Engineer: The target is a bacterial VOC family protein.

Target sequence: MTFKKLDHIAIVVANTDEALKLYRDVLGLPVRFSQVLEDQNVRLTHLDMGNADLQLVEPLVDDHPLQKALAERGEHLHHFCFYVDSVEEMIATTLPSMGVPSRDAQPRSGPNGRQTAFIDPANTHNVLIEITSDTES

Starting minibinder: DERLVRVEALLRKWIGNPTIRRLLRALEVLLEAGDPADEDRVAAEVRRLAGYYFWMDPADDPELAADLRDFIDWYYRNYS

In silico complex, binder last:
């Protein structure tokens, strides 16, 4: 099965430390990792839900694209992500053959050396779906 | 590089965008001097632009999104 595993569900947050008061301290989800992706100007924090992660995405600069969405909608669900064997192959072959091409022409860097891409939401009912894979090292 | 000059000209319509302005400055320095360190500086600014594009909603500015997609895809095909 190409899309067998949910990797994470992502929430845009204004401030990670404030969000952790709810998700970690009240709901009891332990932090798996927290990482700044400097090239993307976000902090990503993964909380362990047992069968998938909850990902908190915090924009770190005032001109970040996510700031508009935060101002208009507040904190909200942003996307979910499937783990796949190869983001590169999904972009090049598998997704186009299914009629749901990626928005990205090539993989982007994700946390912990992973590759990532978004499927073009025009073909997925405006639901933003990410795919991710480990890089062979 | 004549292709970089053309791409710089295309990006200039977006000079009000701080991320694009930083890339344009790096490109200008590279095109003038051509040092290897300038290529690394441009590559770093392209990674930041790719990060911006990754998190933007294309519906907020479809022309910007299309221009960024075209530039980023072209850059990585030619300089990766």

Analyst: Every structure and outcome here comes from prediction rather than measurement.

Engineer: The first trial is F54Y, in the binder's helix 3. Does this variant bind less well than the starting sequence?

Analyst: No, it is predicted to bind better. Phenylalanine already lies against target R108, T116, A117 and F118, with a backbone hydrogen bond to R103. Tyrosine keeps that seat and adds hydrogen bonds to target T116, E130 and the A117 backbone. Its hydroxyl probably satisfies polar groups around the ring. F54Y joins the parent sequence.

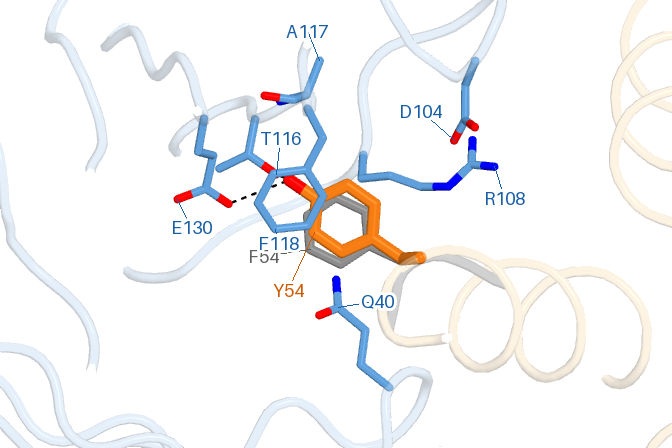
F54Y, with the old side chain gray, the new one orange and target residues, including T116, A117 and E130, blue. In every panel, a dashed line is a polar contact in that particular model; only those that persist from model to model count as bonds in the text.

Engineer: Is R48K in helix 3, with Y76H in helix 4, harmful or helpful?

Analyst: Neither; the prediction is roughly neutral. Binder position 48 trades a hydrogen bond to target N41 for one to the E38 backbone, plus packing against D39. Histidine only grazes target Q106, where tyrosine rests. Neither substitution is kept.

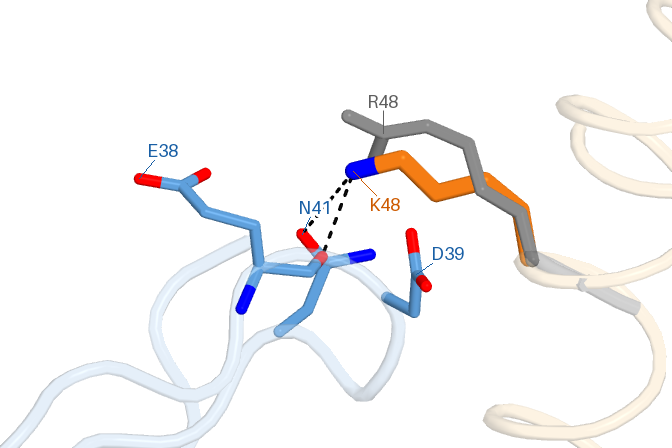
R48K beside target E38, D39 and N41.

Engineer: Is the effect of Y76G on affinity positive, negative or null?

Analyst: Null, as modelled. Glycine gives up the contact with target Q106, so that packing appears dispensable. The parent sequence stays.

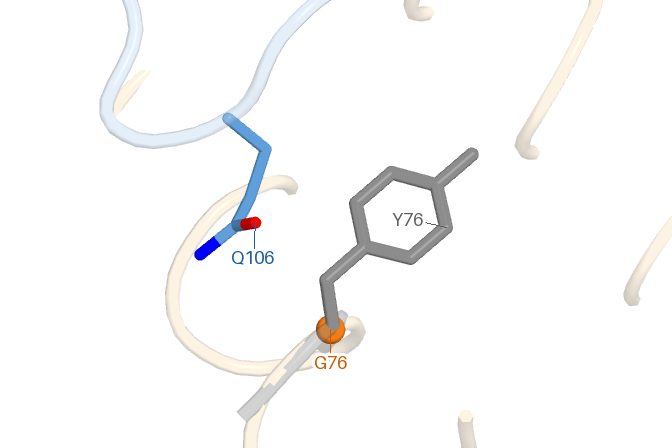
Y76G beside target Q106.

Engineer: Would A50G and Y52N, both in helix 3, make it bind any differently?

Analyst: No, essentially no differently in the prediction. Binder position 50 skims target R108 either way. Asparagine leaves tyrosine's spot on target P65 to contact H64 and hydrogen-bond with N41. Elsewhere, binder Y53 takes up target P65, and a salt bridge to target D63 appears as one to D39 goes. These exchanges may cancel, and the pair is not kept.

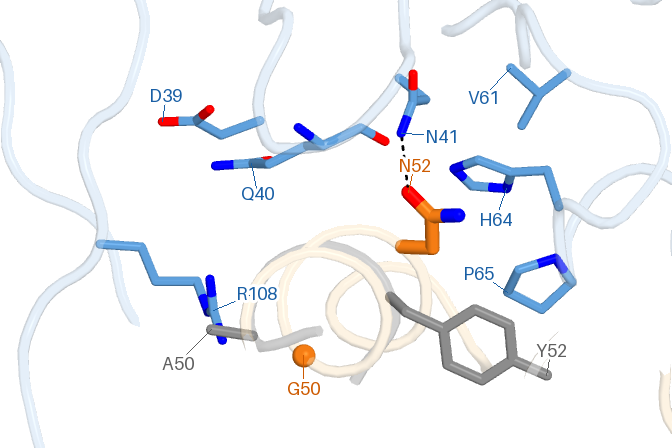
Y52N and A50G with target N41, H64, P65 and R108.

Engineer: Does a variant with Y54F and the helix 4 substitution D73F bind less well than the parent sequence?

Analyst: Yes, far less well, by prediction. The binder shifts, and its residue 54 leaves the site around target T116 and E130 for P65. Binder D73 sits against target A105, whereas F73 finds no stable partner. Since F54 occupies the original site in the starting design, the missing hydroxyl alone seems unlikely to explain the shift. Both are discarded.

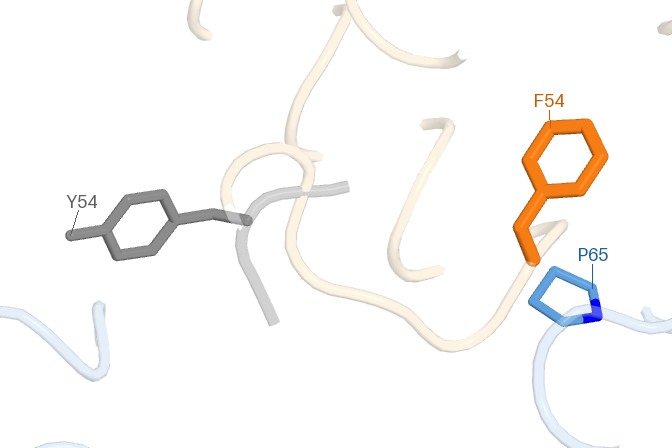
Y54F near target P65, with the old binder laid onto the new pose.

Engineer: Is Y53F, in helix 3, harmful or helpful to the complex?

Analyst: Neither, in the model. Tyrosine leans on target D104, while phenylalanine only brushes R103 and D104. The hydroxyl and that packing seem to add little, and the parent sequence stands.

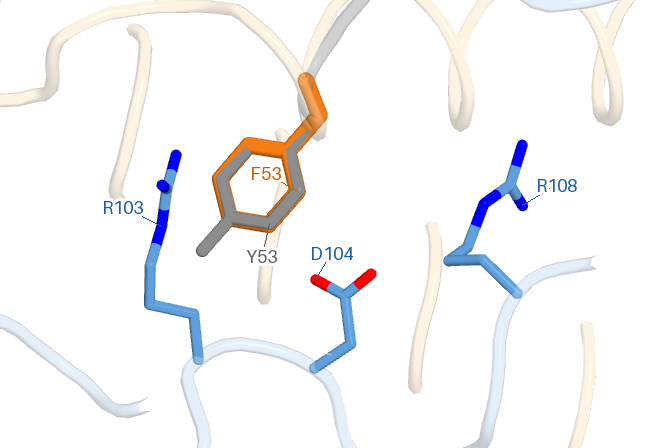
Y53F with target R103, D104 and R108.

Engineer: What effect do G51T and Y53N, in the same helix, have on affinity?

Analyst: A strongly negative predicted effect. Threonine adds packing against target Q40 and a hydrogen bond to R108, where glycine makes little contact. Asparagine loses the packing against target D104, and binder R47 loses its salt bridge to target D39. A branched side chain at 51 may disturb the fit, or the ring at 53 may matter. The trial cannot separate these, and neither substitution is kept.

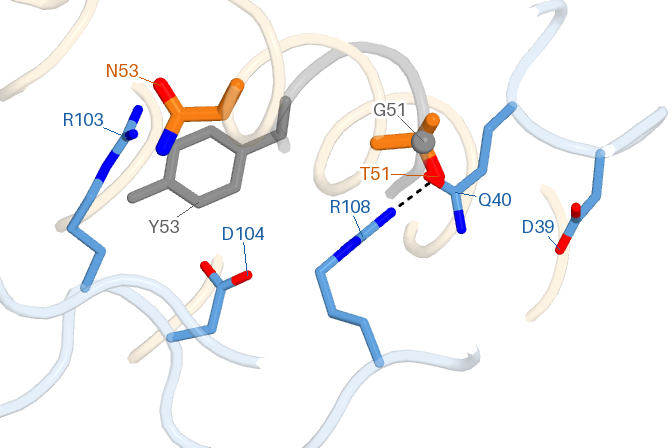
G51T and Y53N with target D39, Q40, R103, D104 and R108.

Engineer: Would R47N alone, in helix 3, change the binding?

Analyst: No, predicted binding is essentially unchanged. The salt bridge to target D39 goes, while binder W55 gains packing against target Q40. The bridge therefore looks nonessential, though the parent sequence retains arginine.

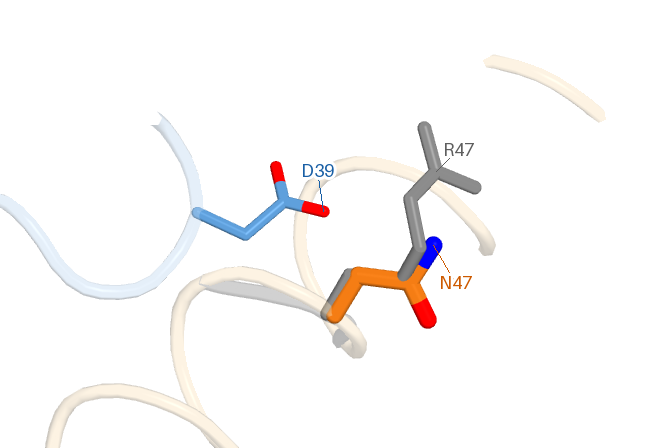
R47N beside target D39.

Engineer: Does the helix 4 variant with D73S and Y76L bind less well?

Analyst: Yes, it is predicted to bind less well. Leucine still meets target Q106, but serine nearly loses A105, and binder D60 comes away from target K68. Because position 76 tolerates even glycine, D73S is the likelier cause, although it is not isolated. The pair is dropped.

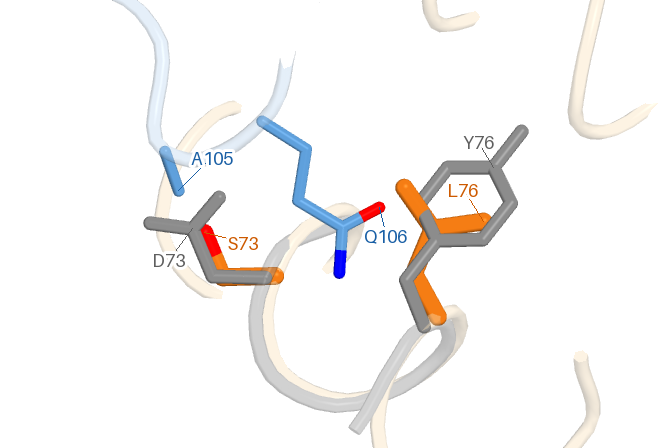
Y76L and D73S with target A105 and Q106.

Engineer: Is R47H, together with I72T in helix 4, harmful or helpful?

Analyst: Harmful, according to the prediction. Histidine stays against target D39 without the salt bridge, and threonine, like isoleucine, hardly reaches R108. Binder P58 also loses target R103. Losing the bridge is tolerated in R47N, so threonine may be supporting the binder's helix poorly, but that is an inference. Neither is carried forward.

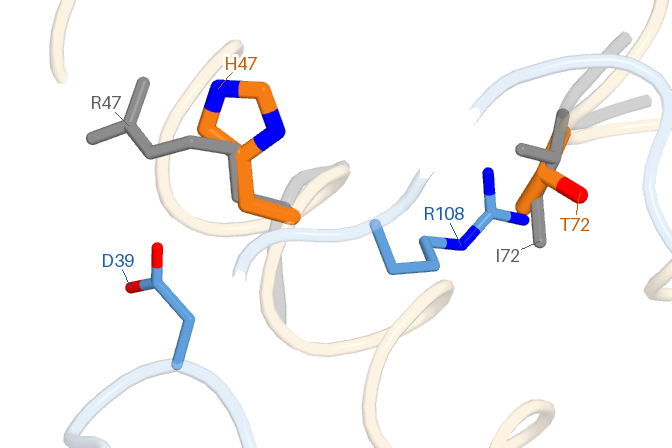
R47H and I72T with target D39 and R108.

Engineer: Is the effect of R48I and W55L, both in helix 3, positive, negative or null?

Analyst: Negative for computed affinity. Tryptophan fills a pocket of target V42, V57, H64, L66, H78 and H79 and hydrogen-bonds to Q40. Leucine reaches target F118 and bonds to H78 through its backbone, but loses Q40, V57, H64 and H79. It probably underfills the pocket, although isoleucine also forfeits arginine's hydrogen bond to target N41. The parent sequence is unchanged.

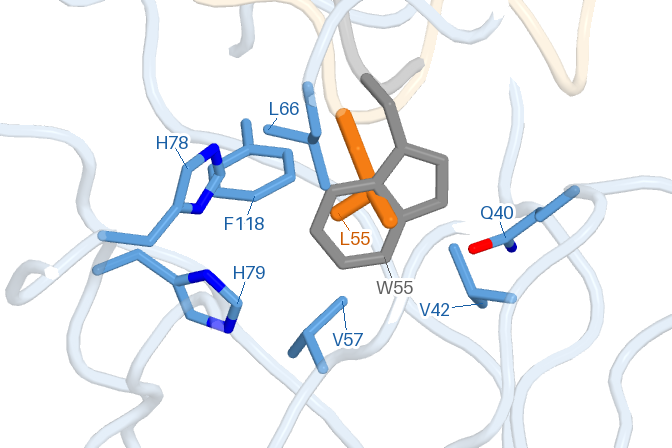
W55L among target Q40, V42, V57, L66, H78, H79 and F118.

Engineer: Would I72Y alone make it bind any differently?

Analyst: Yes, more weakly, as modelled. Tyrosine packs against target R108, which isoleucine scarcely meets, so the contacts do not explain the loss. Isoleucine stays.

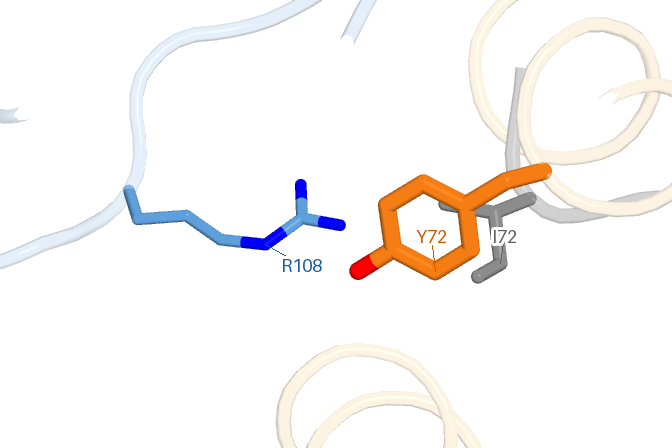
I72Y beside target R108.

Engineer: Does a variant with D60M, in the loop after helix 3, and D73W bind less well?

Analyst: Yes, weaker binding is predicted. Methionine extends the contact with target K68 to A69 and E72. Tryptophan spreads from target A105 across D104 and R103, bonding to the R103 backbone. However, binder Y54 loses its hydrogen bond to the target A117 backbone, so the added bulk may come at the expense of the existing fit. Both are set aside.

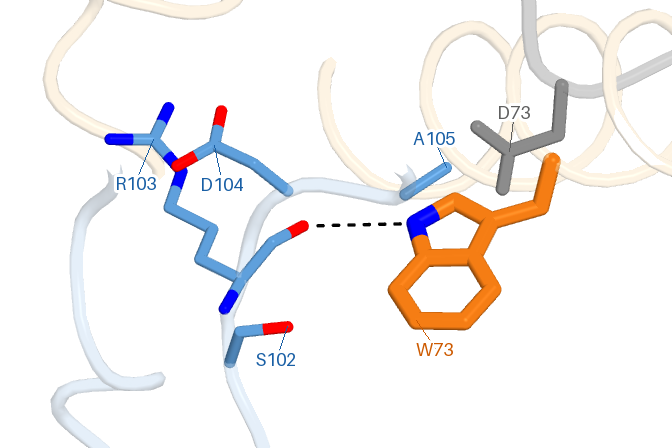
D73W with target S102, R103, D104 and A105.

Engineer: Are D38L and Y52W, both in helix 3, harmful or helpful?

Analyst: Helpful, in the prediction. Tryptophan keeps tyrosine's packing against target P65 and adds a hydrogen bond to the D63 backbone, for which its ring NH is a natural donor. Binder R69 gains a salt bridge to target D120 and binder D73 bonds to the target A105 backbone, while binder M56 and P58 lose contacts with target R103. Binder residue 38 has no lasting target contact in either form. That makes Y52W the more obvious contributor, but leucine could act through the fold. Both enter the parent sequence.

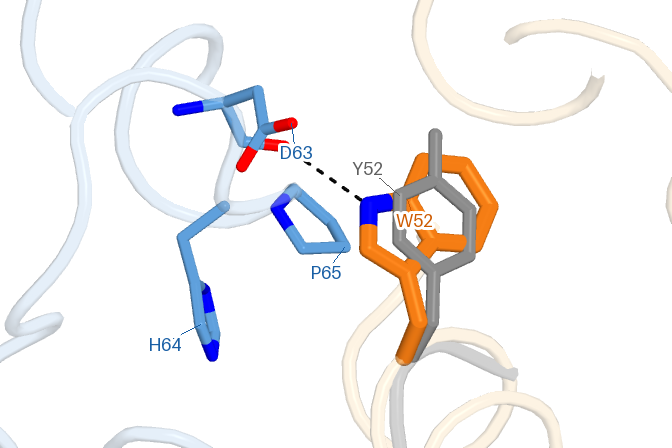
Y52W with target D63, H64 and P65.

Engineer: On that new parent sequence, what is the effect of R48E with R69K in helix 4?

Analyst: Null for predicted affinity. Binder position 48 is marginal to the interface either way. Lysine keeps the hydrogen bond to the target R103 backbone but loses arginine's S102 bond, R103 packing and D120 salt bridge. Binder Y53 and P58 gain contacts with target R103, which may compensate. Neither substitution is adopted.

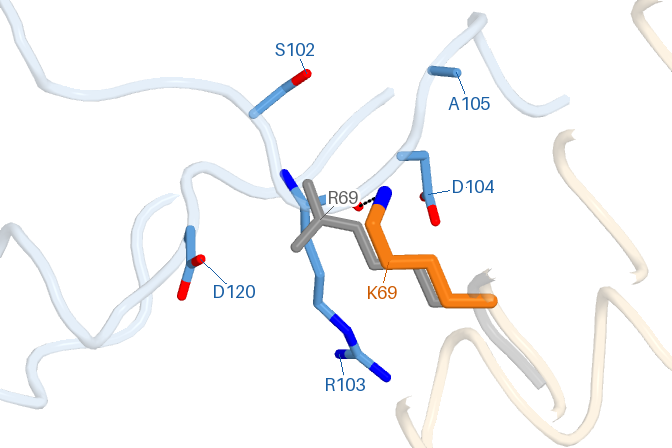
R69K with target S102, R103 and D120.

Engineer: Would R22H, in helix 2, with R47Q make it bind any differently?

Analyst: Yes, it is expected to bind more weakly. Binder position 22 loses its salt bridge to target D63, and position 47 loses its bridge to target D39. Given the neutral R47N result on the earlier parent sequence, R22 may matter more, or losing both may be the problem. Both arginines stay.

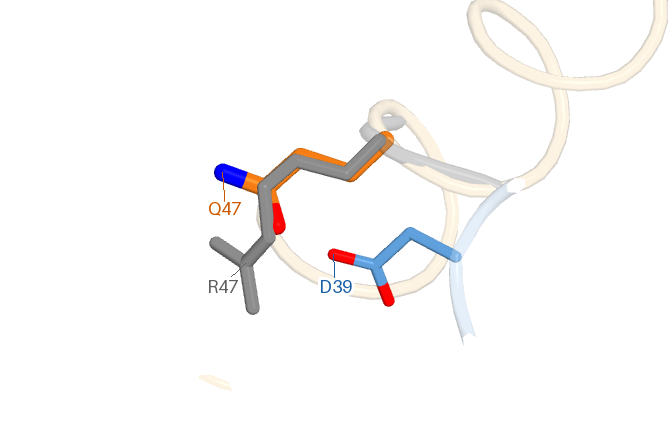
R47Q beside target D39.

Engineer: Does the variant with I72L and Y76F bind less well?

Analyst: No, about as well, by prediction. Leucine remains at the fringe of target R108, and phenylalanine rests against Q106 as tyrosine does. These conservative substitutions preserve the contacts, and the parent sequence stands.

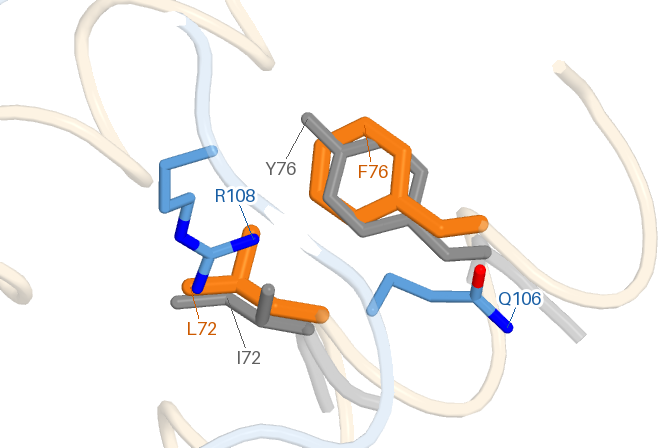
Y76F and I72L with target Q106 and R108.

Engineer: Is R48H with W55V harmful or helpful?

Analyst: Very harmful, in the prediction. The binder cannot be placed reliably on the target, so there are no new contacts to interpret. Valine is probably too small for tryptophan's pocket and is less suited to a helix. That fits the W55L result, though both trials also change position 48. The pair is rejected.

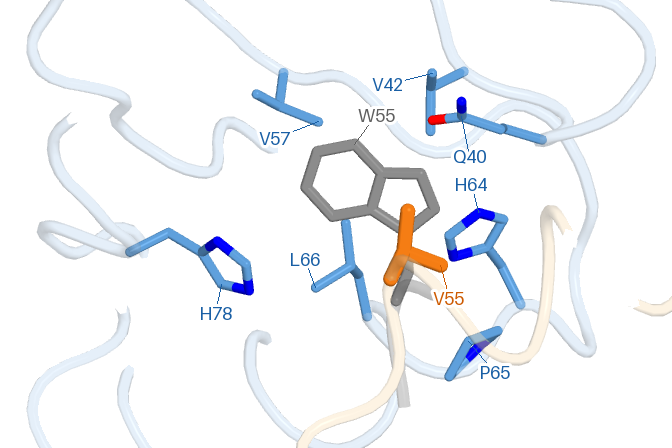
W55V with target Q40, V42, V57, H64, L66 and H78.

Engineer: Which design comes out best overall?

Analyst: The one carrying D38L, Y52W and F54Y. It is predicted to bind better than the start, with a confidently modelled interface.

Final sequence: DERLVRVEALLRKWIGNPTIRRLLRALEVLLEAGDPALEDRVAAEVRRLAGWYYWMDPADDPELAADLRDFIDWYYRNYS

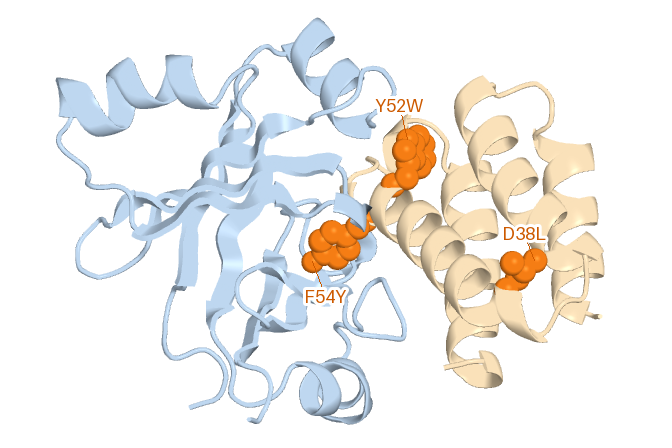
The final complex, with the target pale blue, the binder pale orange and side chains that differ from the start as orange spheres.

Engineer: What does this target want from a binder?

Analyst: The predictions favor aromatic residues on helix 3 that both pack and hydrogen-bond. The clearest case is tyrosine at binder position 54, reaching target T116, A117 and E130. Paired substitutions also support tryptophan at 55, in the pocket around target V42, L66 and H78, and tryptophan at 52, against target P65 and D63, accompanied by binder L38.

Around that core, they favor keeping binder R22 opposite target D63, aspartate at 73 against target A105, and isoleucine or leucine at 72. Binder positions 47, 48, 69 and 76 tolerate some change, and 53 accepts phenylalanine.

They argue against shrinking binder W55, placing tyrosine at 72, or combining G51T with Y53N. Every replacement of binder D73 also fares worse, though always alongside another substitution. Extra contacts alone do not ensure better predicted binding, so additions at the edges should preserve the fit of the aromatic core.